Redesigning a Minibinder for a Phosphotyrosine Phosphatase

The target is a low molecular weight phosphotyrosine protein phosphatase from Hydroidolina, possibly one domain of a longer protein.

Target sequence: MVEKSVLFVCLGNICRSTMAEAVFRHIISTRSDLQCWKVDSCGTSYYNNGNDPDYRTLDTLRMHGINSYTHKARQISKLDFDRFKWIFVMDSSNYKTVKSLLPKSSNNNLFLLRFYDPDKEEVNPSIIDPYDNGRDCFELCYQQCLKSINNFLAKEFN

Starting binder, 67 residues: MSAEERAELEEQLEYYQNSLERLERMEKELREALKAGEMDEDDFEDFLAYMRRVANKIEQLEEALAQ

Predicted structure:
Amino acid sequence: MVEKSVLFVCLGNICRSTMAEAVFRHIISTRSDLQCWKVDSCGTSYYNNGNDPDYRTLDTLRMHGINSYTHKARQISKLDFDRFKWIFVMDSSNYKTVKSLLPKSSNNNLFLLRFYDPDKEEVNPSIIDPYDNGRDCFELCYQQCLKSINNFLAKEFN
Amino acid sequence: MSAEERAELEEQLEYYQNSLERLERMEKELREALKAGEMDEDDFEDFLAYMRRVANKIEQLEEALAQ
């Protein structure tokens, strides 16, 4: 399993984890020192399997110049723990689910993504779930992903 | 409502209608699993709750398009 490998996980794999994946792919595409990353996203549920990201996720990404992101929703599997060194979950519920699936001998780095947010204000910070909310909530989700990912890369891969 | 705004809402509606259609097919399979004792009743209720969220989103989009 390579050090430059990251998996983003939320419940449905159409809003939060796809936002995070797209932002990460965009950032590394502009940095020659960050080449050769394995990047993916998945969900804790199978409810959206095969679906494209939520159109509001894609709209938010497009407003920030990210126009080429595509993904098909999928559920996390045991193979993901062999393939991804860094596993970022969006909230405490995602964390509990993924933690329960980890092999006992696992050496994956499992964290809340907002753990890396320099502006976090709580012990277990979450990426906001925008699903039942409007455009402002999707924008906040984008900003939280952006801040967390930039700080993660600066702290661990600078 | 502008033509652009209407088109965006129509795309969202189609997205969620297709999602609900797929969930309805999954529901049939999951009911068989439940009858066979292969699925936990609480997990099935969680699935139904998610279907209701999708149906509610469709209703909201339909109401917005009717304005």

The target's site lies mostly in loops, which present Leu11, Tyr46, Tyr47, Asn48, Asn51, Asp54, Asp129, Tyr131 and Asp132, while helices contribute Tyr55, Arg56 and Arg135. The binder faces it with two helices. All structures and shifts in binding described here are computed, and none is measured. Each design is made from the best one so far, called the template, and every change is to a binder residue.

Design 1. Carrying Ser19Arg and Val54Thr, the binder is predicted to be greatly impaired in binding relative to the template. Ser19, in the first helix, only grazes target Asn48 and Asn51, as Val54, in the second, grazes target Tyr131. The variant cannot be placed reliably. A long arginine may crowd the asparagines, or threonine may be too polar beside the ring, but the effects cannot be separated.

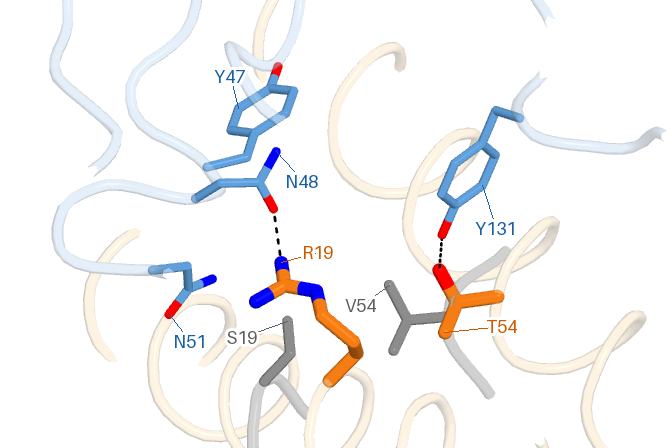
Ser19Arg and Val54Thr near target Tyr47, Asn48, Asn51 and Tyr131, with old side chains gray, new ones orange and target residues blue. Throughout, dashed lines are the polar contacts of just the one model drawn; the text follows the consensus of the predictions, so the two can differ.

Design 2. For Glu11Asp with Gln12Glu, the predicted affinity shows no real departure from the template. In the first helix, the shorter Asp11 gives up a hydrogen bond to target Tyr55. Gln12 rests against target Tyr55 and Arg56, whereas Glu12 forms a salt bridge with Arg56 but approaches the like-charged target Asp54. Binder Arg22 also loses a bond to the backbone of target Asn49. Gains and losses plausibly cancel, and the template stays.

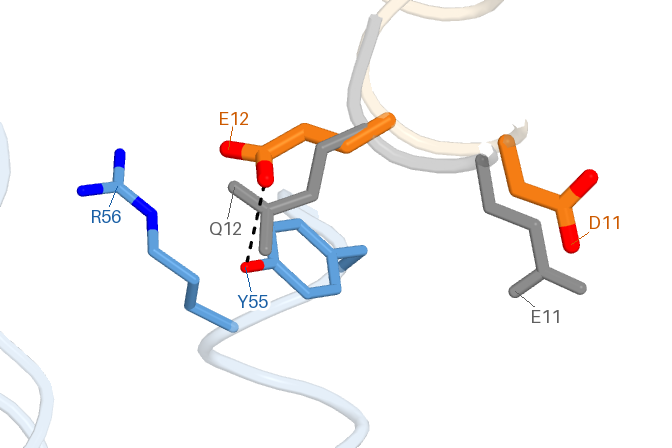
Gln12Glu and Glu11Asp with target Tyr55 and Arg56.

Design 3. The change is Arg22Phe, and the binder's modelled hold on the target becomes far looser. From the first helix, Arg22 hydrogen-bonds to target Asn51 and to the backbone of target Tyr47 and Asn49. No dependable complex emerges with phenylalanine, probably because its ring offers no donors to this polar loop.

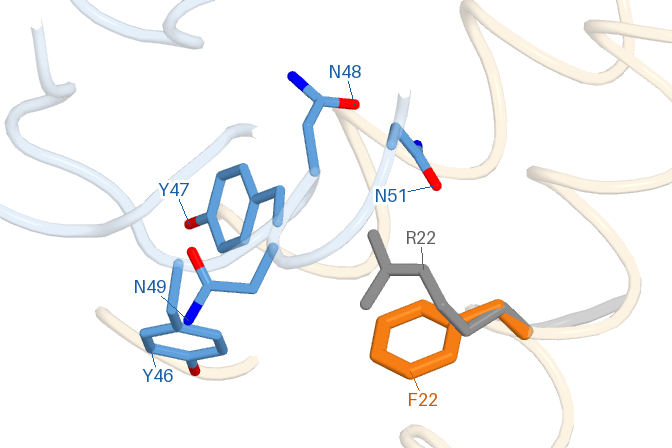
Arg22Phe laid onto the earlier pose, with target Tyr46, Tyr47, Asn48, Asn49 and Asn51.

Design 4. With Asp43Leu in place, the target is predicted to be engaged less well than by the template. Both side chains merely brush target Tyr47 from the second helix, so the contacts do not explain the decline.

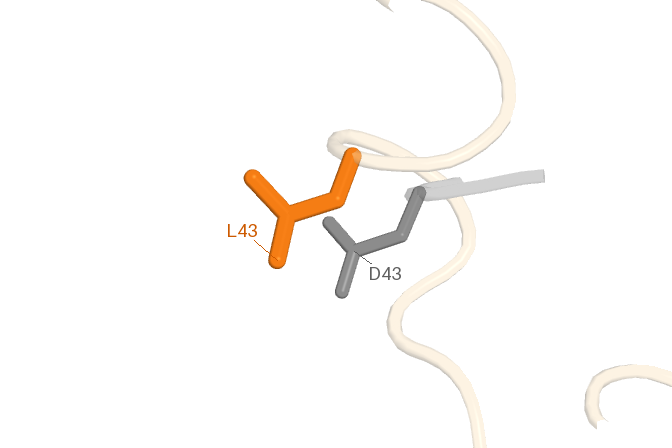
Asp43Leu, with no target residue close enough to draw.

Design 5. With Gln12Thr and Leu30Asn, both in the first helix, predicted binding goes up. Thr12 keeps the contact with target Arg56 but not with Tyr55. Leu30 lies against target Tyr46, and Asn30 hydrogen-bonds to it instead, which may suit a partly polar tyrosine. Elsewhere, binder Glu8 gains a salt bridge with target Arg135, and binder Tyr16 and Phe47 settle against target Asp54 and Tyr46 respectively, although binder Glu11 loses its bond to target Tyr55. Credit belongs to the pair, and this design becomes the template.

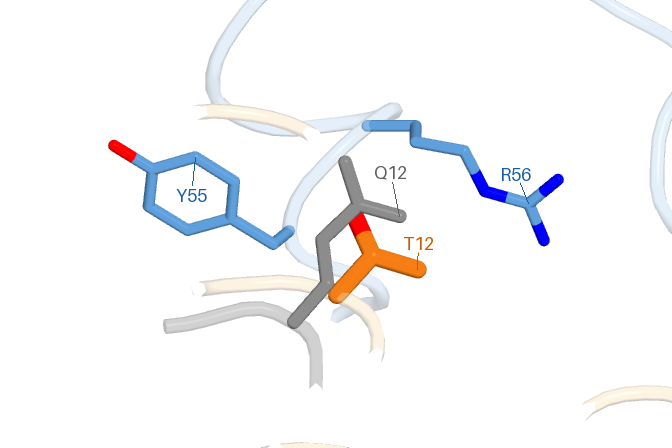
Gln12Thr beside target Tyr55 and Arg56.

Design 6. As long as Tyr15Ser and Tyr16Glu are included, the binder is expected to underperform the template by a wide margin. In the first helix, Tyr15 lies along target Asp52, Pro53 and Asp54 and bonds to the Asp52 backbone. Tyr16 bonds to target Asp54 and leans on target Tyr131. The variant's placement is uncertain. Removing both rings presumably strips away much contact surface, and glutamate brings negative charge toward Asp54.

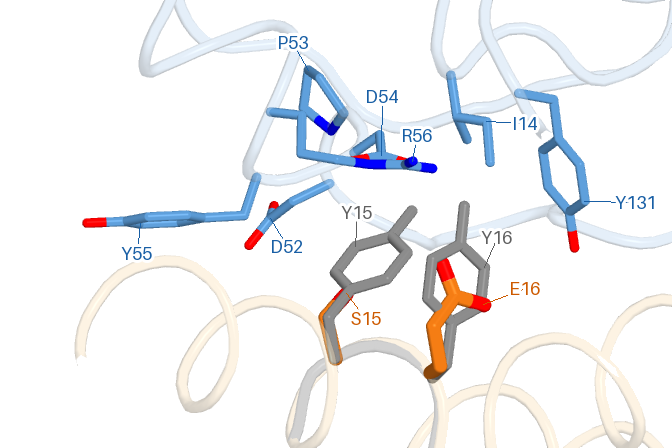
Tyr15Ser and Tyr16Glu laid onto the earlier pose, with target Asp52, Pro53, Asp54 and Tyr131.

Design 7. Carrying Leu23Met and Arg53Thr, the binder is severely impaired in modelled binding. Leu23, in the first helix, contacts target Tyr47. Arg53, in the second, lies against target Tyr131 and forms a salt bridge with target Asp132. No convincing arrangement is found for the variant. Threonine lacks arginine's reach and charge, a likely cost, though methionine may contribute.

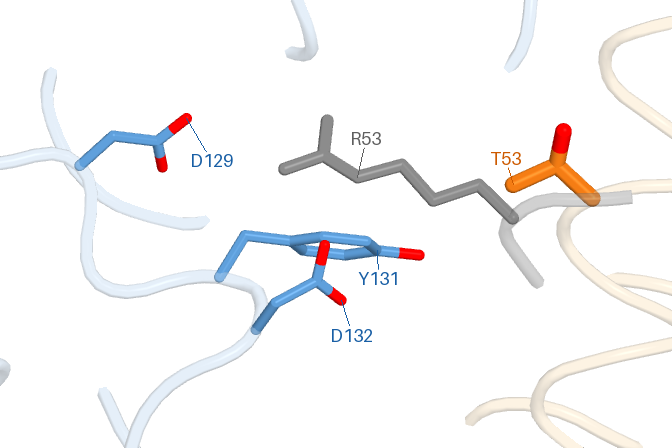
Arg53Thr with target Asp129, Tyr131 and Asp132.

Design 8. For Met39Pro, the predicted affinity declines from that of the template. Met39, in the loop between the binder's helices, just reaches target Tyr46, and proline makes no lasting contact. So small a loss explains little, and proline may instead constrain the loop unfavorably.

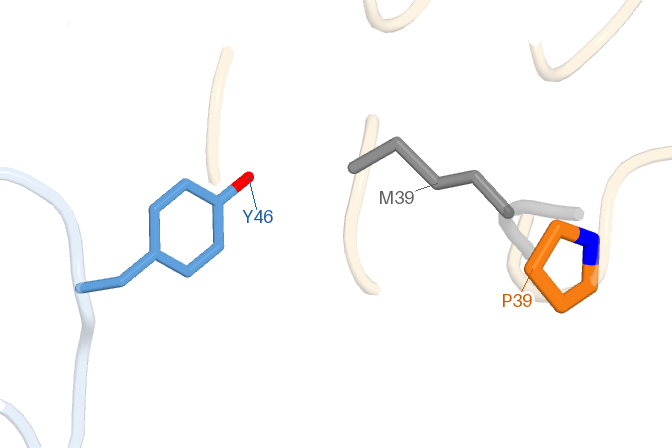
Met39Pro near target Tyr46.

Design 9. The changes are Tyr15Arg and Arg53Tyr, and the computed hold on the target is much looser. The variant has no well-defined position on the target. It gives up both the ring that covers target Asp52 to Asp54 and the charge that pairs with target Asp132. Tyrosine and arginine seem not to be interchangeable here, though either change could be responsible.

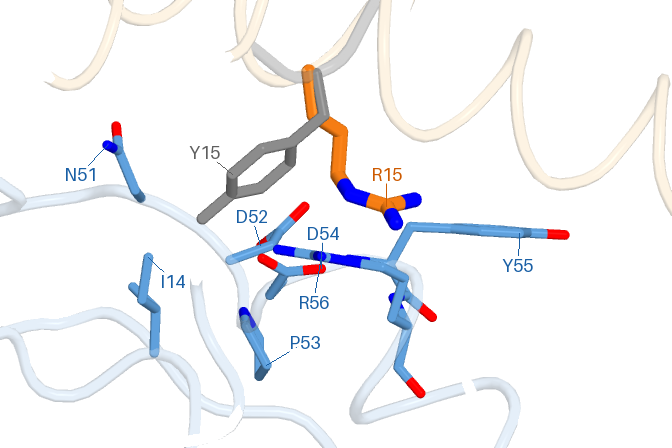
Tyr15Arg laid onto the earlier pose, with target Asp52, Pro53, Asp54 and Tyr55.

Design 10. With Tyr15Phe in place, the target is engaged far worse than by the template, according to the prediction. The ring remains, yet the binder can no longer be positioned with confidence. Only the hydroxyl is missing, which suggests that its hydrogen bond, here to the backbone of target Asp52, matters greatly. Serine and arginine likewise cannot present a hydroxyl at that distance.

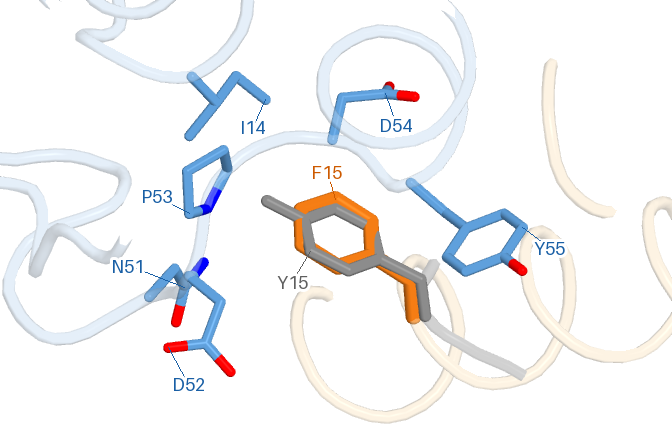
Tyr15Phe with target Asn51, Asp52, Pro53, Asp54 and Tyr55.

Design 11. With Arg22Gln and Leu23Thr, predicted binding goes down steeply. In the template, Arg22 bonds to and rests on target Asn51, while Leu23 meets target Tyr47. The variant yields no trustworthy complex. Glutamine can donate hydrogen bonds but is shorter and uncharged, and threonine offers less nonpolar surface, so both contacts may suffer.

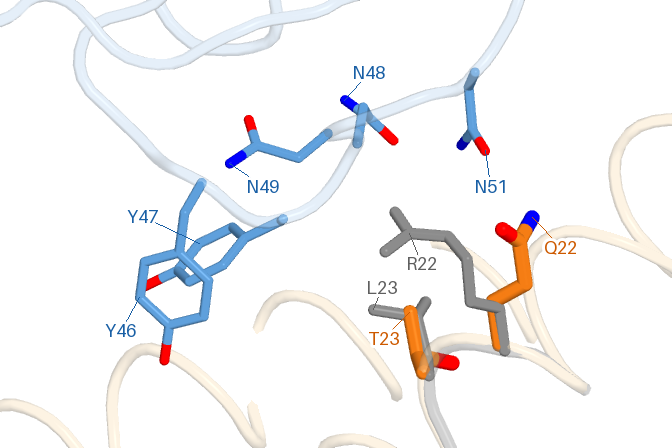
Arg22Gln and Leu23Thr laid onto the earlier pose, with target Tyr47, Asn48, Asn49 and Asn51.

Design 12. As long as Glu8Arg is included, the binder is expected to outbind the template. Early in the first helix, Glu8 touches target Tyr55 and pairs with target Arg135, but sits near the like-charged target Asp59. Arg8 reverses this, forming a salt bridge with Asp59 and lying against it, target Arg56 and the now like-charged Arg135. The new pairing and broader contact apparently outweigh the repulsion. This design becomes the template.

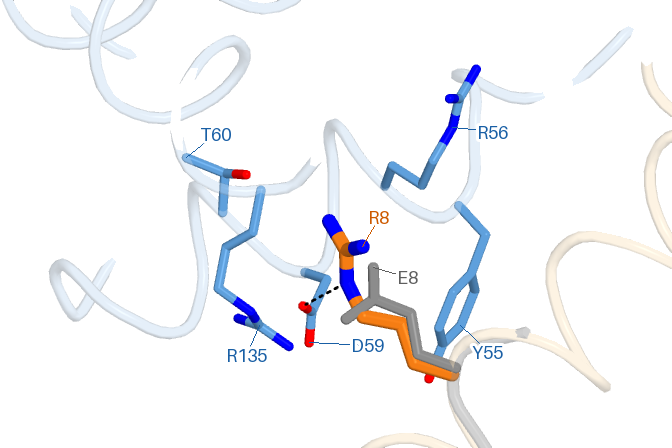
Glu8Arg among target Tyr55, Arg56, Asp59 and Arg135.

Design 13. Carrying Met39Ile and Val54Pro, the binder is greatly improved in predicted binding. Ile39 loses methionine's faint contact with target Tyr46, as proline does, so that loss alone is unlikely to explain design 8. Pro54 sits against target Tyr131, which valine only skims. Proline rings often pair well with aromatic rings, though proline can also bend a helix. Binder Thr12 now bonds to target Tyr55, and binder Tyr15 bonds to target Asp54 and rests on Tyr55. Binder Arg8 loses its salt bridge and its contact with target Arg56, but escapes the repulsion from target Arg135. The interface seems to resettle, with neither change isolated as the cause. Both are carried into the new template.

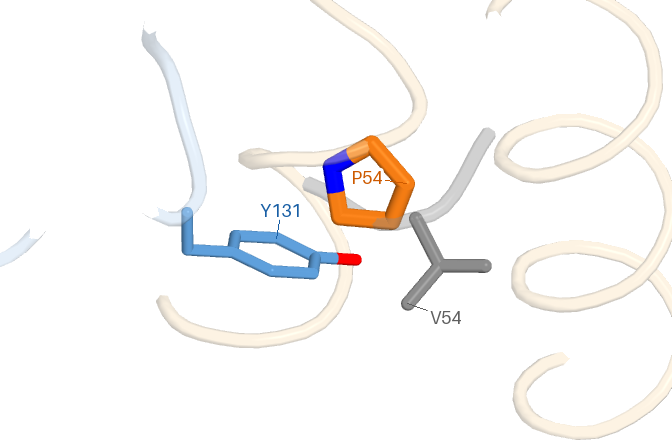
Val54Pro beside target Tyr131.

Design 14. For Met26Ala with Tyr50Phe, the predicted affinity declines sharply. Met26, in the first helix, spans target Tyr46 and Tyr47, whereas alanine keeps no stable contact. In the second helix, Phe50 retains tyrosine's contacts with target Leu11 and Tyr47 but loses the hydrogen bond to target Asn48. Binder Leu23 gains contact with target Tyr47, evidently too little to offset the missing bulk and hydroxyl.

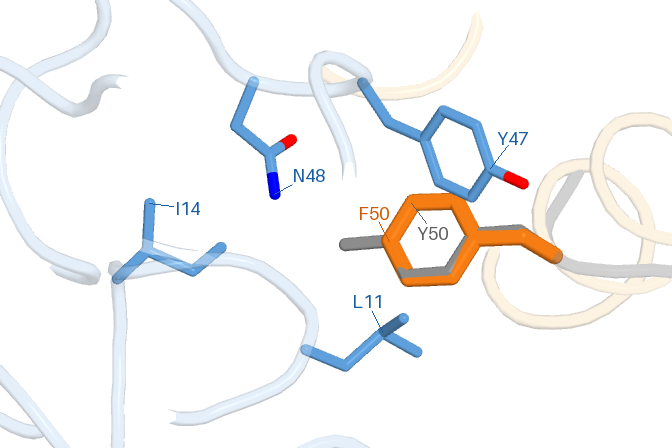
Tyr50Phe with target Leu11, Ile14, Tyr47 and Asn48.

Design 15. The changes are Arg22Ile and Lys57His, and the modelled hold is far looser. Arg22 bonds to target Asn48 and the backbone of target Tyr47, while Lys57, in the second helix, bonds to the backbone of target Asp132. The variant docks differently, with Ile22 against target Asn109, Leu110 and Phe111, and His57 just reaching target Glu122. Losing these long, charged donors probably leaves the original site poorly matched.

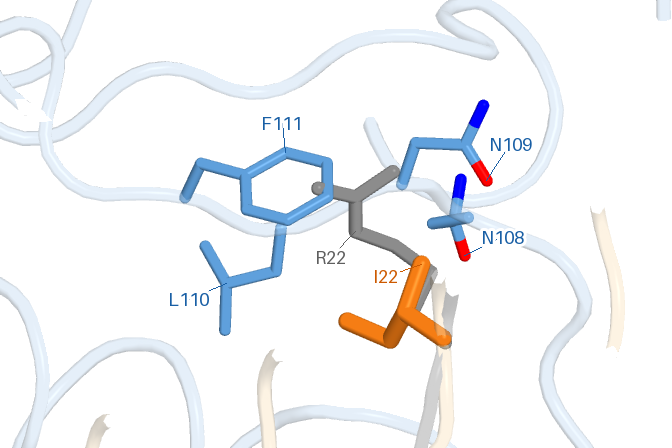
Arg22Ile near target Asn108, Asn109, Leu110 and Phe111, with the old binder laid onto the new pose.

Design 16. With Glu11Arg in place, the target is expected to be engaged worse than by the template. Glu11 lies against target Tyr55, but arginine finds no regular partner. Binder Thr12, Tyr15 and Tyr16 lose their bonds to target Tyr55, Asp54 and the Tyr131 backbone, respectively. Binder Arg8 regains target Asp59 and Tyr15 returns to target Asp52, suggesting a drift toward the earlier arrangement.

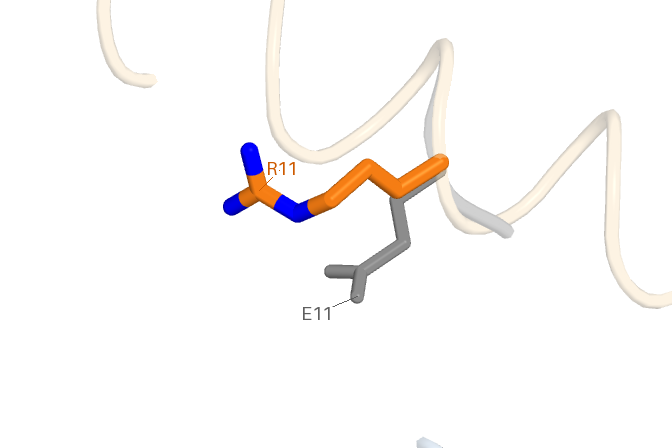
Glu11Arg, with the old binder laid onto the new pose and no target residue close enough to draw.

Design 17. With Glu11Arg and Asp46Tyr together, predicted binding goes down. Arg11 only brushes target Tyr55, and the same hydrogen bonds disappear as in design 16. Binder Arg8 again pairs with target Asp59, now near the like-charged target Arg62. In the second helix, Tyr46 rests on target Tyr47, which aspartate hardly reaches, but this added contact does not appear to make up for Glu11Arg.

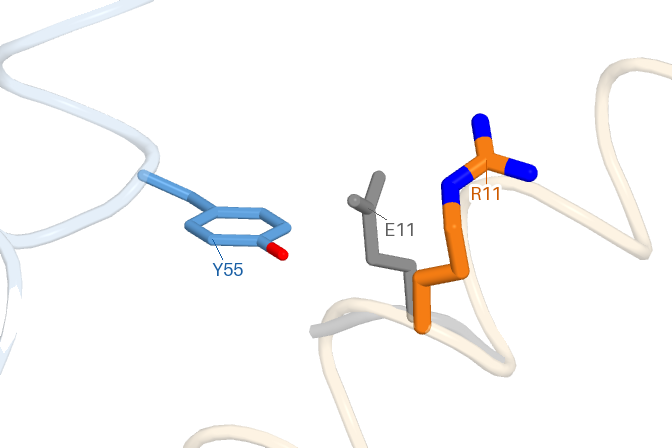
Glu11Arg near target Tyr55, with the old binder laid onto the new pose.

Design 18. As long as Tyr16Phe and Tyr50Glu are included, the binder is predicted to fall far short of the template. Tyr16 bonds to target Arg56 and the Tyr131 backbone, which phenylalanine's side chain cannot do. Glutamate at position 50 puts a charge where a ring meets target Leu11 and Tyr47. Either could explain why no reliable complex forms.

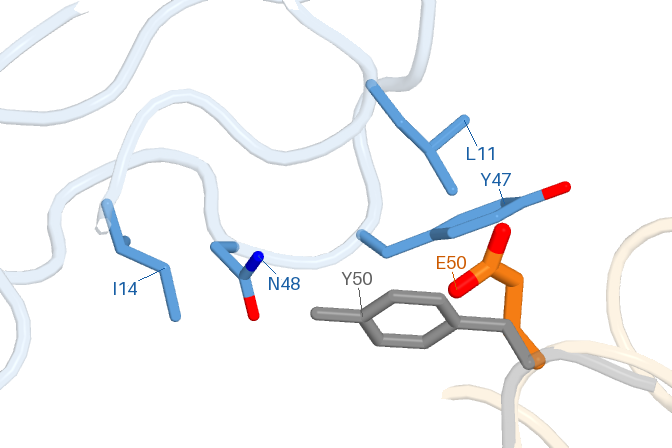
Tyr16Phe's companion change, Tyr50Glu, laid onto the earlier pose with target Leu11, Ile14, Tyr47 and Asn48.

The best binder overall is design 13, which carries Glu8Arg, Gln12Thr, Leu30Asn, Met39Ile and Val54Pro. It is predicted to bind far better than the start, through a confidently modelled interface.

Final sequence: MSAEERARLEETLEYYQNSLERLERMEKENREALKAGEIDEDDFEDFLAYMRRPANKIEQLEEALAQ

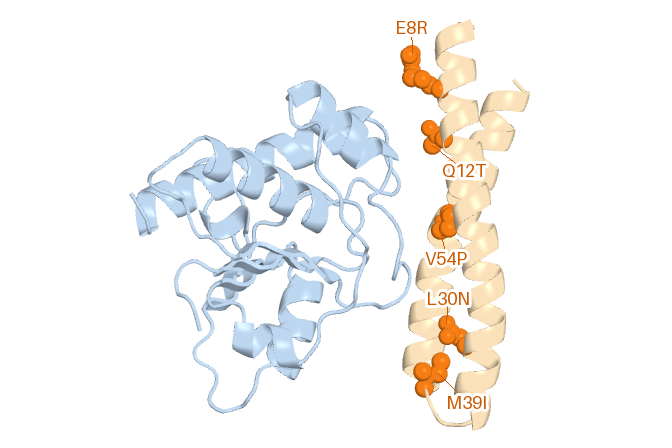
The final complex, with the target pale blue, the binder pale orange and side chains that differ from the start as orange spheres.

The predictions favor a binder that combines packing with well-placed hydrogen bonds. The clearest preferences, each tested by a single change, are tyrosine at position 15 beside target Asp54 and Tyr55, arginine at 22 for the target's Tyr47 to Asn51 loop, and glutamate over arginine at 11. Arginine is preferred to glutamate at 8, although its salt bridge does not persist.

Paired changes support tyrosines at 16 and 50, a long nonpolar side chain at 26 across target Tyr46 and Tyr47, and small polar partners at 12 and 30 for target Tyr55 and Tyr46. Around target Tyr131, they favor proline at 54, arginine at 53 for target Asp129 and Asp132, and lysine at 57. The predictions argue against removing the interface tyrosines' hydroxyls, shortening or neutralizing the basic anchors, and placing proline at 39 or leucine at 43.